The target is a glycosyl hydrolase family 18 protein (a putative chitinase) from Streptomycetaceae.

Target sequence: MTSGYGIGLYAQGLFDTDDNATNRAALAALSGSGFTDLILFTLHVHPSGDLYLGDHVIARDGKIVYLWKDTQNPSFPELVKGLRAGGFRNVLFSIGFGGPPTPEDWQHIQDLLDRGQARVLAANFKAVADWTGVDGYDFDCEEDVRTSTIADMATLLAPFGASGVITLCPYDKMDWWLDCLAEIHQRHGNQLVRGLNLQVYGGAIPGDWLTALSAAKARTGVRDPAGFLSTGYLVAPPAALCPEFAEDGRLGLRSGFLWQYGSFDRTPKEYAAAVRDGLSGGPCA

Starting minibinder sequence: MDRELRRLRREVEEWIDRNLGEDPEEAFRWLARELYRRMPDLLYMRRIIQFSAWYLMRRAGYEEAIRFLRISRRFLRERGIDIL

Structure prediction before any mutation:
């Protein structure tokens, strides 16, 4: 990475429409903005193992059955490729959410794994990654499941996506998430997870996570704790965001993110600049 | 985050849990006013308001979280504060 900074953005429901003008406008607005990481939010897991985007199926039986597969122009894969051409080095799909109306995605994953249905999950997640061209997956597990469920999914999904990227999206339960990382490291002799998208708006304290990761380097296999964390805030005026990221930059953190694109009332470029300038110790406007 | 912010977060969670189903406009304006009254600086005030929106998102969904943020933004802008 030539810049050394990660400038991330969650986008709820991005490209999930056959309104082609809307999709093209979003791509144009994001291209050249200075964001480097895009997380498409989010895939839902049905008890059957079917994958949903919004309220419609995207993958079933290892096949793409997406409602707008043949009516989008540009197609979903072309939109993802367009993001990369526009400066995004990672485009991920997030998995799950802990709130209404679908608070059980990770429970469904755990149940499927317990029933010996890992291959159903693998087929569907492979199909999504192959078709969309995403670089990998972000695990937004906000439910009470076993650490082995996270480790199983990391193992299962690591071969998928253009870059095999796995990220986690914690806000609490620091020791539990460290145990997940440790279990993955123990299974594989290396860490499959590329980073943590830390929801500061959900109560996480960046310095505490940095300290804990630094103390757990050996058992987790995380070599660079400060480079492993990306700190996230809800969208706010760029002038208000920049000081938050400046505080994080003083801790040595090099990545940050915003929740989420649909809340922007300024240009994406202004938001990306606030993240980058804060983290790098630049002036905050 | 320090102990004061952790305590306030628990109070916010409890308040939200008790007041879901009330008139959202009135309830959310009261919450914004109470948080504004108690916070010693703008950074802490934004953090607790963002936490409240996050908790609402989990308990009541994205629409309610956005409604709270919009009401809070309006409340603060009436007082010359632009942090949301």
């Amino acid at each position: 990475m030539t810049s050394g900074y990660g400038i991330g953005l969650y986008a709820q429901g991005l490209f999930d429409t056959d309104d082609n003008a809307t999709n093209r406008a979003a791509l144009a607005a994001l291209s050249g903005s200075g964001f480097t990481d895009l997380i498409l939010f989010t895939l839902h897991v049905h008890p059957s193992g079917d994958l949903y985007l919004g309220d419609h199926v995207i993958a079933r039986d290892g096949k793409i059955v997406y409602l707008w597969k043949d009516t989008q122009n540009p197609s979903f894969p072309e939109l993802v490729k367009g993001l990369r051409a526009g400066g995004f080095r990672n485009v991920l799909f997030s998995i799950g959410f802990g709130g209404p109306p679908t608070p059980e995605d990770w429970q469904h994953i755990q149940d499927l794994l317990d029933r010996g249905q890992a291959r159903v999950l693998a087929a569907n997640f492979k199909a999504v990654a192959d078709w969309t061209g995403v670089d990998g997956y972000d695990f937004d597990c906000e439910e009470d499941v076993r650490t082995s469920t996270i480790a199983d999914m990391a193992t299962l999904l690591a071969p998928f996506g253009a870059s095999g990227v796995i990220t986690l999206c914690p806000y609490d339960k620091m020791d539990w998430w460290l145990d997940c990382l440790a279990e993955i490291h123990q299974r594989h002799g290396n860490q499959l997870v590329r980073g943590l998208n830390l929801q500061v708006y959900g109560g996480a304290i960046p310095g505490d996570w940095l300290t804990a990761l630094s103390a757990a380097k050996a058992r987790t296999g995380v070599r660079d704790p400060a480079g492993f964390l990306s700190t996230g805030y809800l969208v706010a005026p760029p002038a208000a965001l920049c000081p938050e990221f400046a505080e994080d930059g003083r801790l040595g953190l090099r990545s940050g993110f915003l929740w989420q694109y649909g809340s922007f009332d300024r240009t994406p470029k202004e938001y990306a600049a606030a993240v980058r300038d804060g983290l790098s110790g630049g002036p905050c406007a | 985050m320090d102990r004061e912010l952790r305590r306030l977060r628990r109070e916010v969670e409890e308040w939200i849990d008790r007041n879901l189903g009330e008139d959202p406009e009135e309830a959310f304006r009261w919450l914004a006013r109470e948080l504004y009254r108690r916070m010693p600086d703008l950074l802490y005030m934004r953090r607790i308001i963002q936490f409240s929106a996050w908790y609402l998102m989990r308990r009541a969904g994205y629409e309610e979280a956005i409604r709270f943020l919009r009401i809070s933004r309006r409340f603060l802008r009436e007082r010359g504060i632009d942090i949301l």

Every structure and binding outcome here is a computed prediction, not a measurement.

Q: Sort the binder replacement pair p.Arg9Tyr and p.Phe51Thr by predicted effect: stronger binder, weaker binder, or no change.

A: Weaker binder, as predicted. Tyr9 still lies against target Gly203 but lacks arginine's hydrogen bond to its backbone. Thr51 trades the ring's packing against target Gly202 and Gly203 for hydrogen bonding to the backbone of target Tyr201. Either loss could be responsible. The starting design remains the current lead.

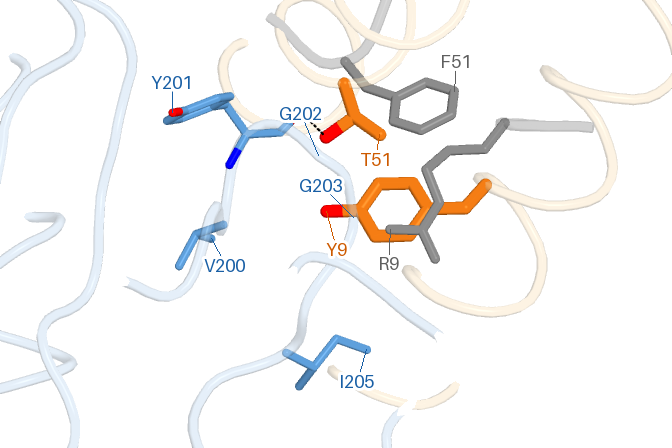
The replacements p.Arg9Tyr and p.Phe51Thr, old side chains gray and new ones orange, with target Tyr201, Gly202, Gly203 and Ile205 in blue. In every panel, a dashed line is a polar contact in that particular model; the discussion ignores those that don't recur across predictions.

Q: Comment on whether p.Leu84Lys favours or disfavours predicted binding.

A: It strongly disfavours predicted binding. Leu84, the binder's last residue, only grazes target Ala236 and Pro237, yet the lysine variant cannot be placed reliably on the target. A charge may suit that nonpolar spot poorly, but such light contact does not explain so large an effect.

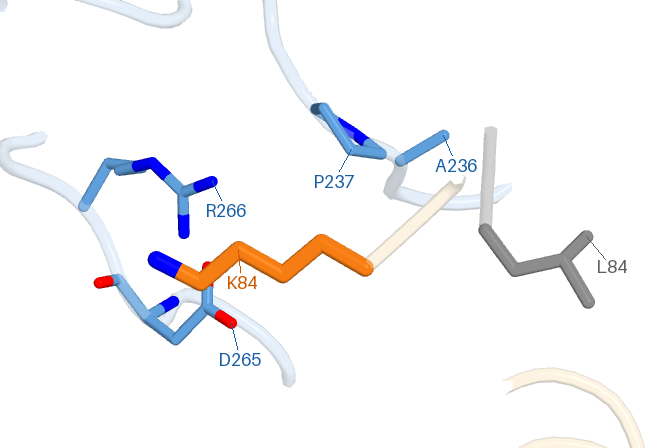
The p.Leu84Lys variant laid onto the current lead's pose, near target Ala236, Pro237, Asp265 and Arg266.

Q: If the binder carried p.Gln50Leu and p.Trp54Thr, would its predicted binding get stronger?

A: No, it is expected to weaken greatly. Both positions are in helix 3. Binder Gln50 hydrogen-bonds to the backbone of target Leu234, while Trp54 rests against target Tyr171, Tyr201 and Gly202 and hydrogen-bonds to target Gln199. Without the amide and the large ring, no dependable pose emerges, and this trial cannot apportion the blame.

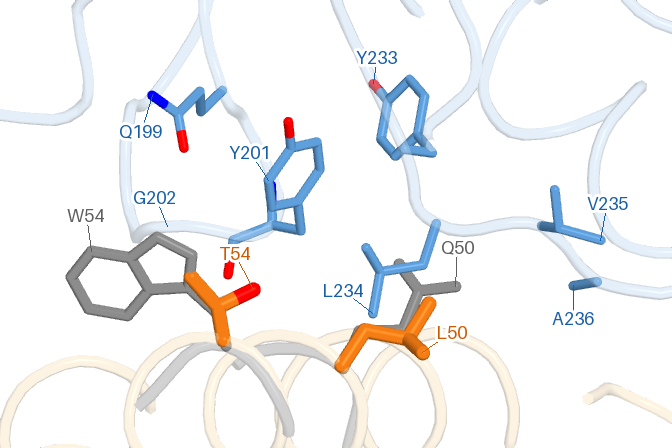
The p.Gln50Leu and p.Trp54Thr variant laid onto the current lead's pose, with target Gln199, Tyr201, Gly202 and Leu234.

Q: Is the modelled interaction likely to be reinforced by p.Gln50Leu alone?

A: No, it is predicted to be severely undermined, and the pose is again uncertain. Leucine is close to glutamine in size but its side chain cannot hydrogen-bond to the backbone of target Leu234. That suggests the amide of binder Gln50 helps anchor helix 3.

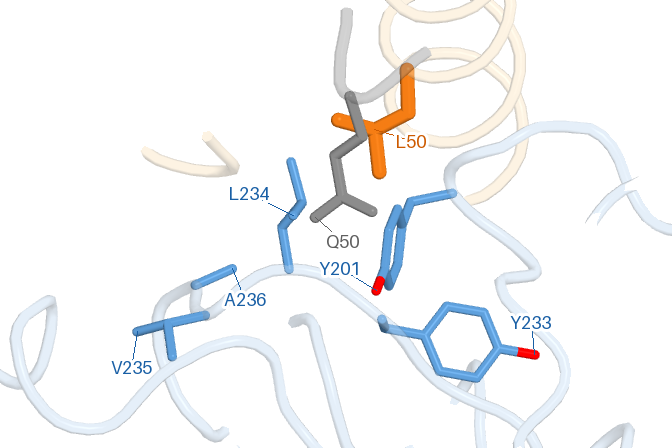
The p.Gln50Leu site beside target Tyr201, Tyr233 and Leu234.

Q: Into which predicted bin does p.Phe51His with p.Trp54Phe fall: stronger binder, weaker binder, or no change?

A: Weaker binder, in the model. His51 merely brushes target Gly202 and Gly203, which phenylalanine covers. Phe54 keeps the packing against target Tyr171, Tyr201 and Gly202 but gives up the hydrogen bond to target Gln199. Binder Gln50 also loses its bond to target Leu234. This trial alone cannot separate the two replacements.

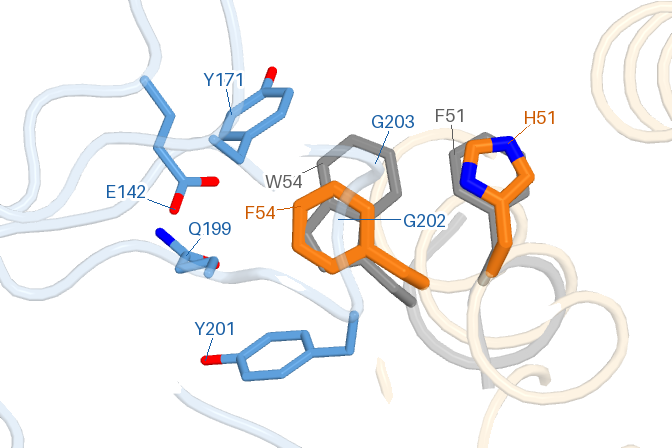
The replacements p.Phe51His and p.Trp54Phe with target Tyr171, Gln199, Tyr201, Gly202 and Gly203.

Q: Does p.Tyr62Arg favour or disfavour predicted binding?

A: It disfavours predicted binding. Tyr62, in helix 4, leans on target Trp259 and hydrogen-bonds to target Gln260. Arginine bonds to target Gln12 instead, and binder Met57 also leaves Trp259. A flexible, charged chain seems a poor substitute for the ring here.

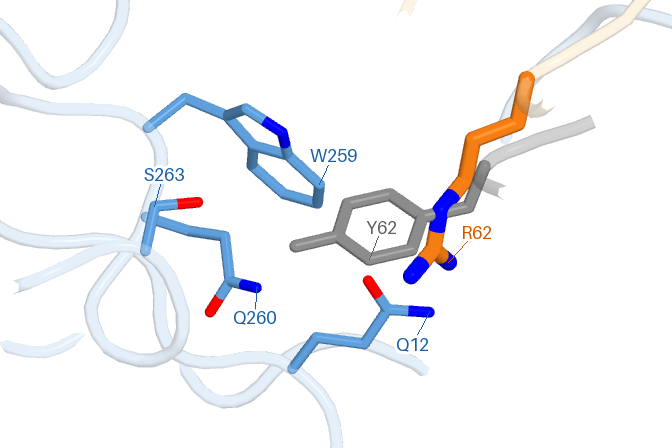
The p.Tyr62Arg site with target Gln12, Trp259 and Gln260.

Q: If the binder carried p.Arg46Ile and p.Met57Tyr, would its modelled binding get stronger?

A: No, it is predicted to weaken sharply, with no trustworthy pose. In helix 3, Arg46 forms a salt bridge with target Glu244 and a hydrogen bond to the backbone of target Ala240, while Met57 touches target Phe97 and Trp259. Isoleucine cannot make those polar contacts, and tyrosine is bulkier and stiffer than methionine. Either could matter.

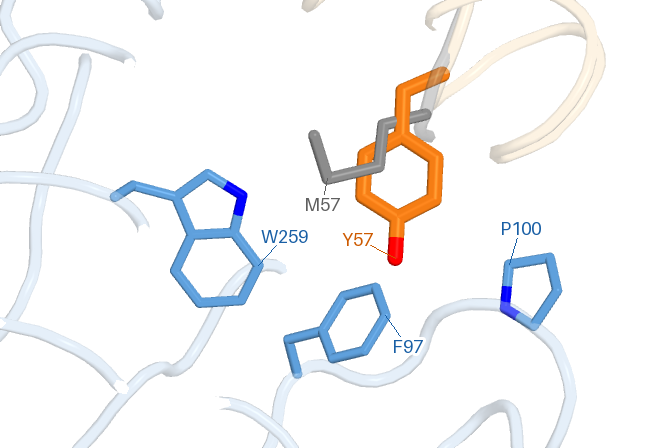
The p.Met57Tyr site with target Phe97, Pro100 and Trp259.

Q: Is the predicted interaction likely to be reinforced by p.Leu84Tyr?

A: No, it is expected to be badly undermined. Leucine's faint contact with target Ala236 and Pro237 gives way to a complex that cannot be modelled with confidence. Since neutral tyrosine fares like lysine, charge alone is an unlikely cause. Leucine may support the binder's own structure, though the contacts leave this open.

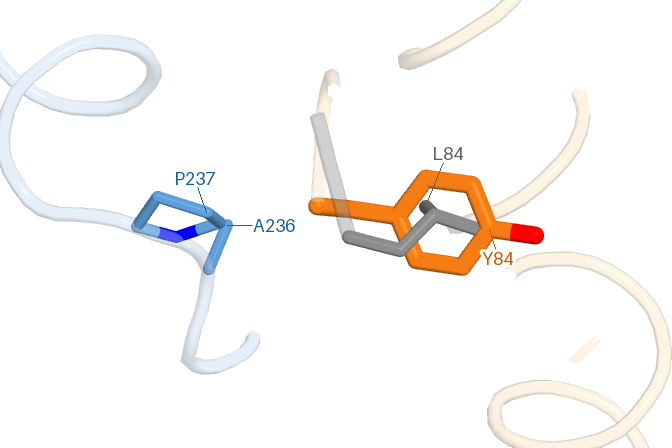
The p.Leu84Tyr site next to target Ala236 and Pro237.

Q: Sort p.Trp54Phe alone by predicted effect: stronger binder, weaker binder, or no change.

A: A much stronger predicted binder, which becomes the current lead. The smaller ring keeps its contacts with target Tyr171, Tyr201 and Gly202, and the lost hydrogen bond to target Gln199 appears dispensable. Elsewhere, binder Arg6 gains a salt bridge with target Asp208 and binder Leu43 reaches target Glu247, while binder Arg46 leaves target Ala240. Phenylalanine may let the helices settle more comfortably. The result also implicates p.Phe51His in the earlier pair's decline.

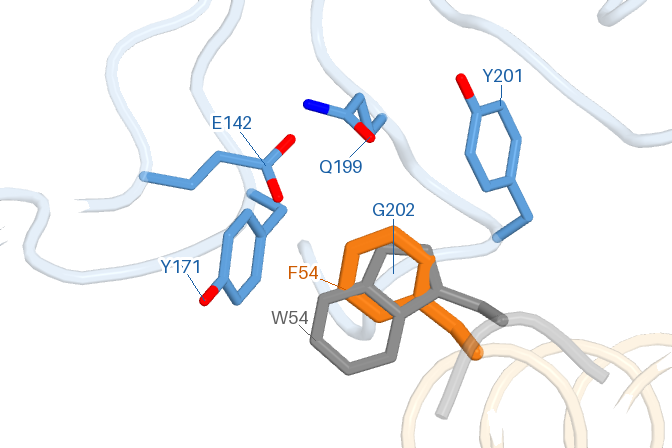
The p.Trp54Phe site among target Tyr171, Gln199, Tyr201 and Gly202.

Q: Comment on whether adding p.Met39Leu favours or disfavours predicted binding.

A: It does neither, as predicted binding stays about the same. Neither side chain at this loop position makes lasting contact with the target, which is consistent with a neutral exchange of similar nonpolar residues. The replacement is not kept.

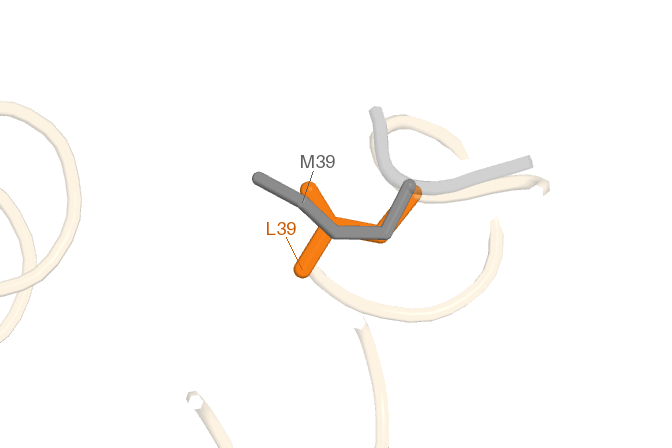
The p.Met39Leu site, with no target residue near enough to draw.

Q: If the binder carried p.Arg46Leu, would its predicted binding get stronger?

A: Yes, it is predicted to get stronger, and this variant becomes the current lead. Before the replacement, Arg46 pairs with target Glu244 and hydrogen-bonds to the backbone of target Leu234. Leucine drops both bonds and nestles against target Ala240 and Glu244. Binder Arg47 exchanges its salt bridge with target Glu247 for one with Asp248, and gains a hydrogen bond to target Tyr233. Nonpolar packing at position 46 apparently suffices when its neighbour handles the acidic residues.

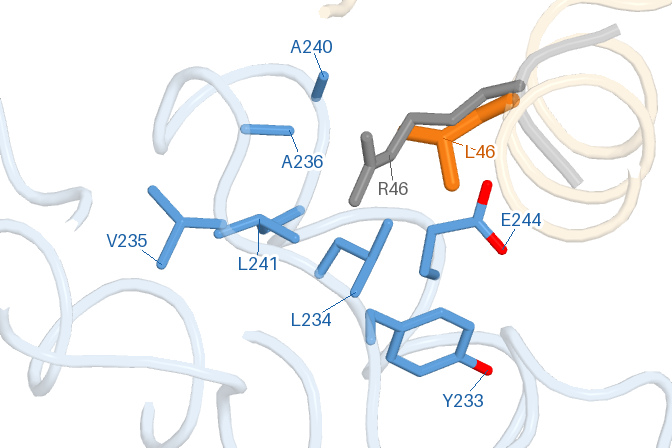
The p.Arg46Leu site with target Tyr233, Leu234, Ala240 and Glu244.

Q: Is the modelled interaction likely to be reinforced by p.Ile83Leu?

A: No, it is predicted to be undermined. Ile83, in the binder's tail, sits against target Ala240, whereas leucine only skims target Ala236, Pro237 and Ala240. The side chains are equal in size, so the position of the branch probably matters for the fit.

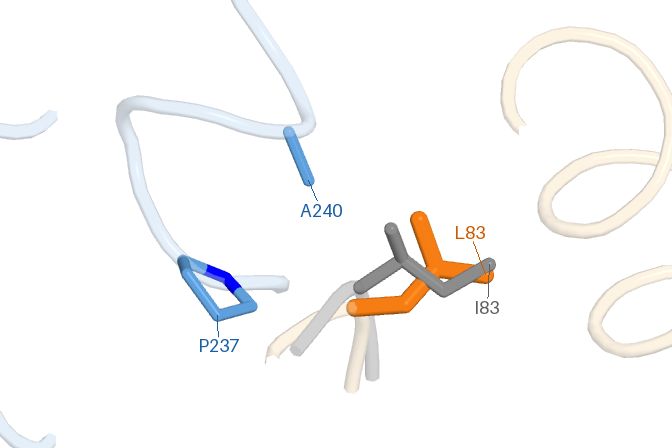
The p.Ile83Leu site beside target Pro237 and Ala240.

Q: Sort p.Leu46Phe with p.Ile83Asn into a predicted bin: stronger binder, weaker binder, or no change.

A: Weaker binder, by prediction. Phe46 extends leucine's contacts to target Tyr233 and Ala236, but polar Asn83 hardly reaches target Ala240. The binder shifts, and its Arg6 loses hold of target Ile205 and Asp208. Gains at one site may thus cost contacts at another, though neither replacement can be singled out.

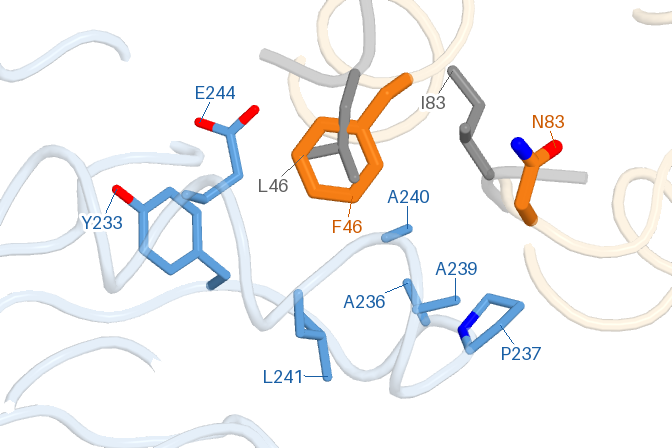
The replacements p.Leu46Phe and p.Ile83Asn with target Tyr233, Ala236, Pro237, Ala240 and Glu244.

Q: Does p.Tyr62Phe together with p.Asp82Trp favour or disfavour predicted binding?

A: It heavily disfavours predicted binding and leaves no reliable pose. In the current lead, Tyr62 no longer has a persistent target contact, and Asp82 only grazes target Pro237 and Ala240. The pair removes a hydroxyl and exchanges a small acid for a bulky ring, but the contacts do not explain the drop.

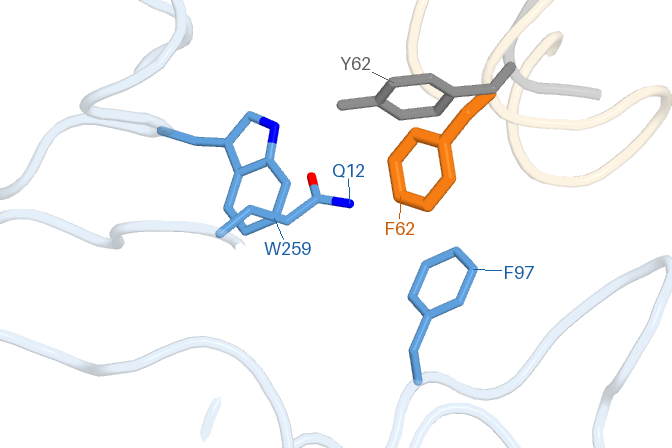
The p.Tyr62Phe site with target Gln12, Phe97 and Trp259.

Q: If the binder carried p.Ile48Leu, would its modelled binding get stronger?

A: No, it is expected to stay about the same. Although position 48 is in helix 3, neither side chain steadily engages the target. Binder Leu5 takes over from Asp2 against target Ile205, with no evident net benefit. The current lead is unchanged.

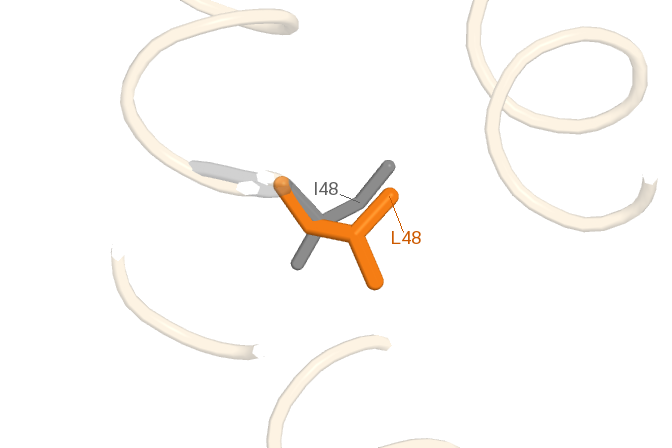
The p.Ile48Leu site, with no target residue within drawing range.

Q: Is the predicted interaction likely to be reinforced by p.Leu35Phe?

A: No, it is predicted to be greatly undermined. Position 35, in helix 2, has no stable target contact before or after, yet binder Arg58 loses its packing against target Tyr171. The larger ring may disturb how the binder's helices fit together, since the contacts alone hardly account for the effect.

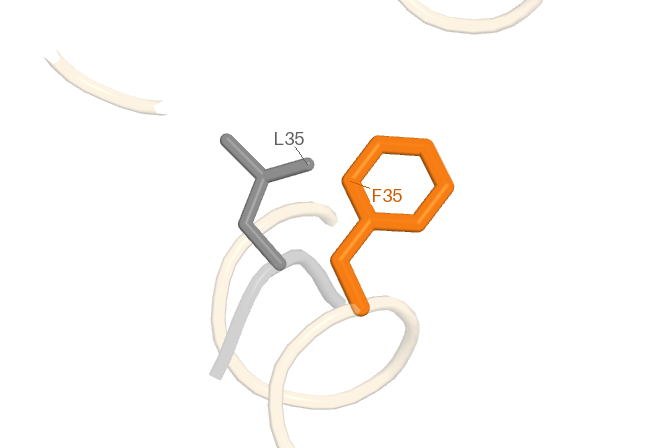
The p.Leu35Phe site, with no target residue close enough to show.

Q: Sort p.Leu5Tyr with p.Leu43Ile by predicted effect: stronger binder, weaker binder, or no change.

A: Stronger binder, in the model, and both replacements are kept. In helix 1, Tyr5 lies against target Ile205 as binder Asp2 leaves it, whereas Leu5 has no regular partner on the target. In helix 3, Ile43 retains leucine's contacts with target Glu244 and Glu247 and adds Pro243. Both plausibly improve nonpolar packing, but neither is tested alone.

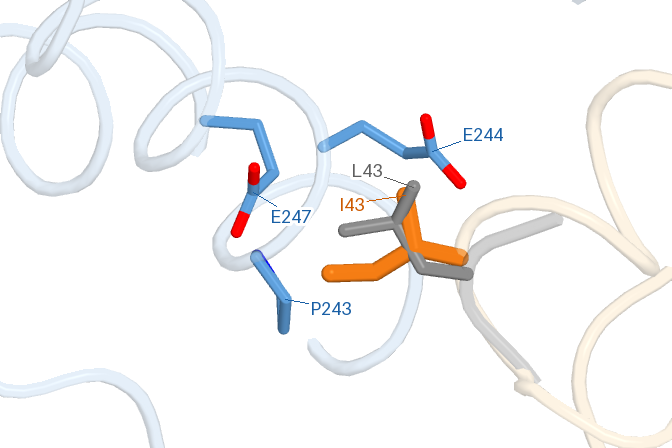
The p.Leu43Ile site with target Pro243, Glu244 and Glu247.

The best design overall carries p.Leu5Tyr, p.Leu43Ile, p.Arg46Leu and p.Trp54Phe. It is predicted to bind far better than the starting design, with a confidently modelled interface.

Final sequence: MDREYRRLRREVEEWIDRNLGEDPEEAFRWLARELYRRMPDLIYMLRIIQFSAFYLMRRAGYEEAIRFLRISRRFLRERGIDIL

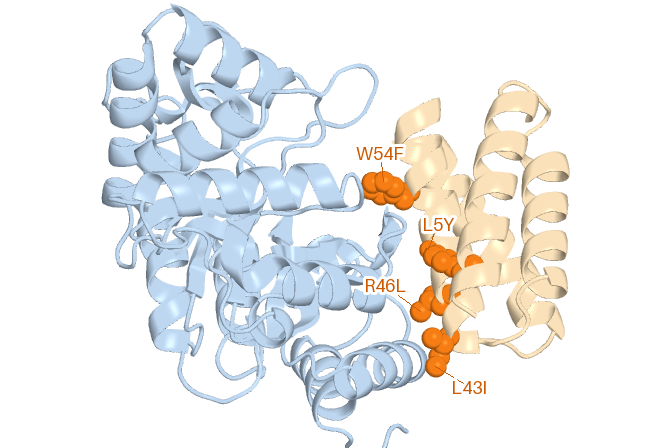
The whole final complex, with the target pale blue, the binder pale orange and side chains that differ from the start as orange spheres.

The predictions favour a binder whose helix 3 carries most of the interface. Position 54 does better with phenylalanine than tryptophan against target Tyr171, Tyr201 and Gly202. Position 51 suits phenylalanine, whose flat ring covers target Gly202 and Gly203. Position 50 appears to need a hydrogen-bonding side chain, here glutamine, for the backbone of target Leu234. Branched nonpolar residues, Ile43 and Leu46, fit the target helix around Glu244. Positive charge sits at binder Arg47, facing target Glu244 and Asp248, and at binder Arg58, facing target Glu142, although no trial varies either.

Around that centre, the favoured design has Tyr5 on target Ile205, Arg6 paired with target Asp208, Arg9 bonded to the backbone of target Gly203, and Ile83 on target Ala240.

The predictions argue against leucine at binder positions 50 and 83, histidine at 51 and arginine at 62. They also favour keeping binder Leu35 and Leu84, where the bulkier or charged replacements tried are very costly despite little or no direct contact with the target.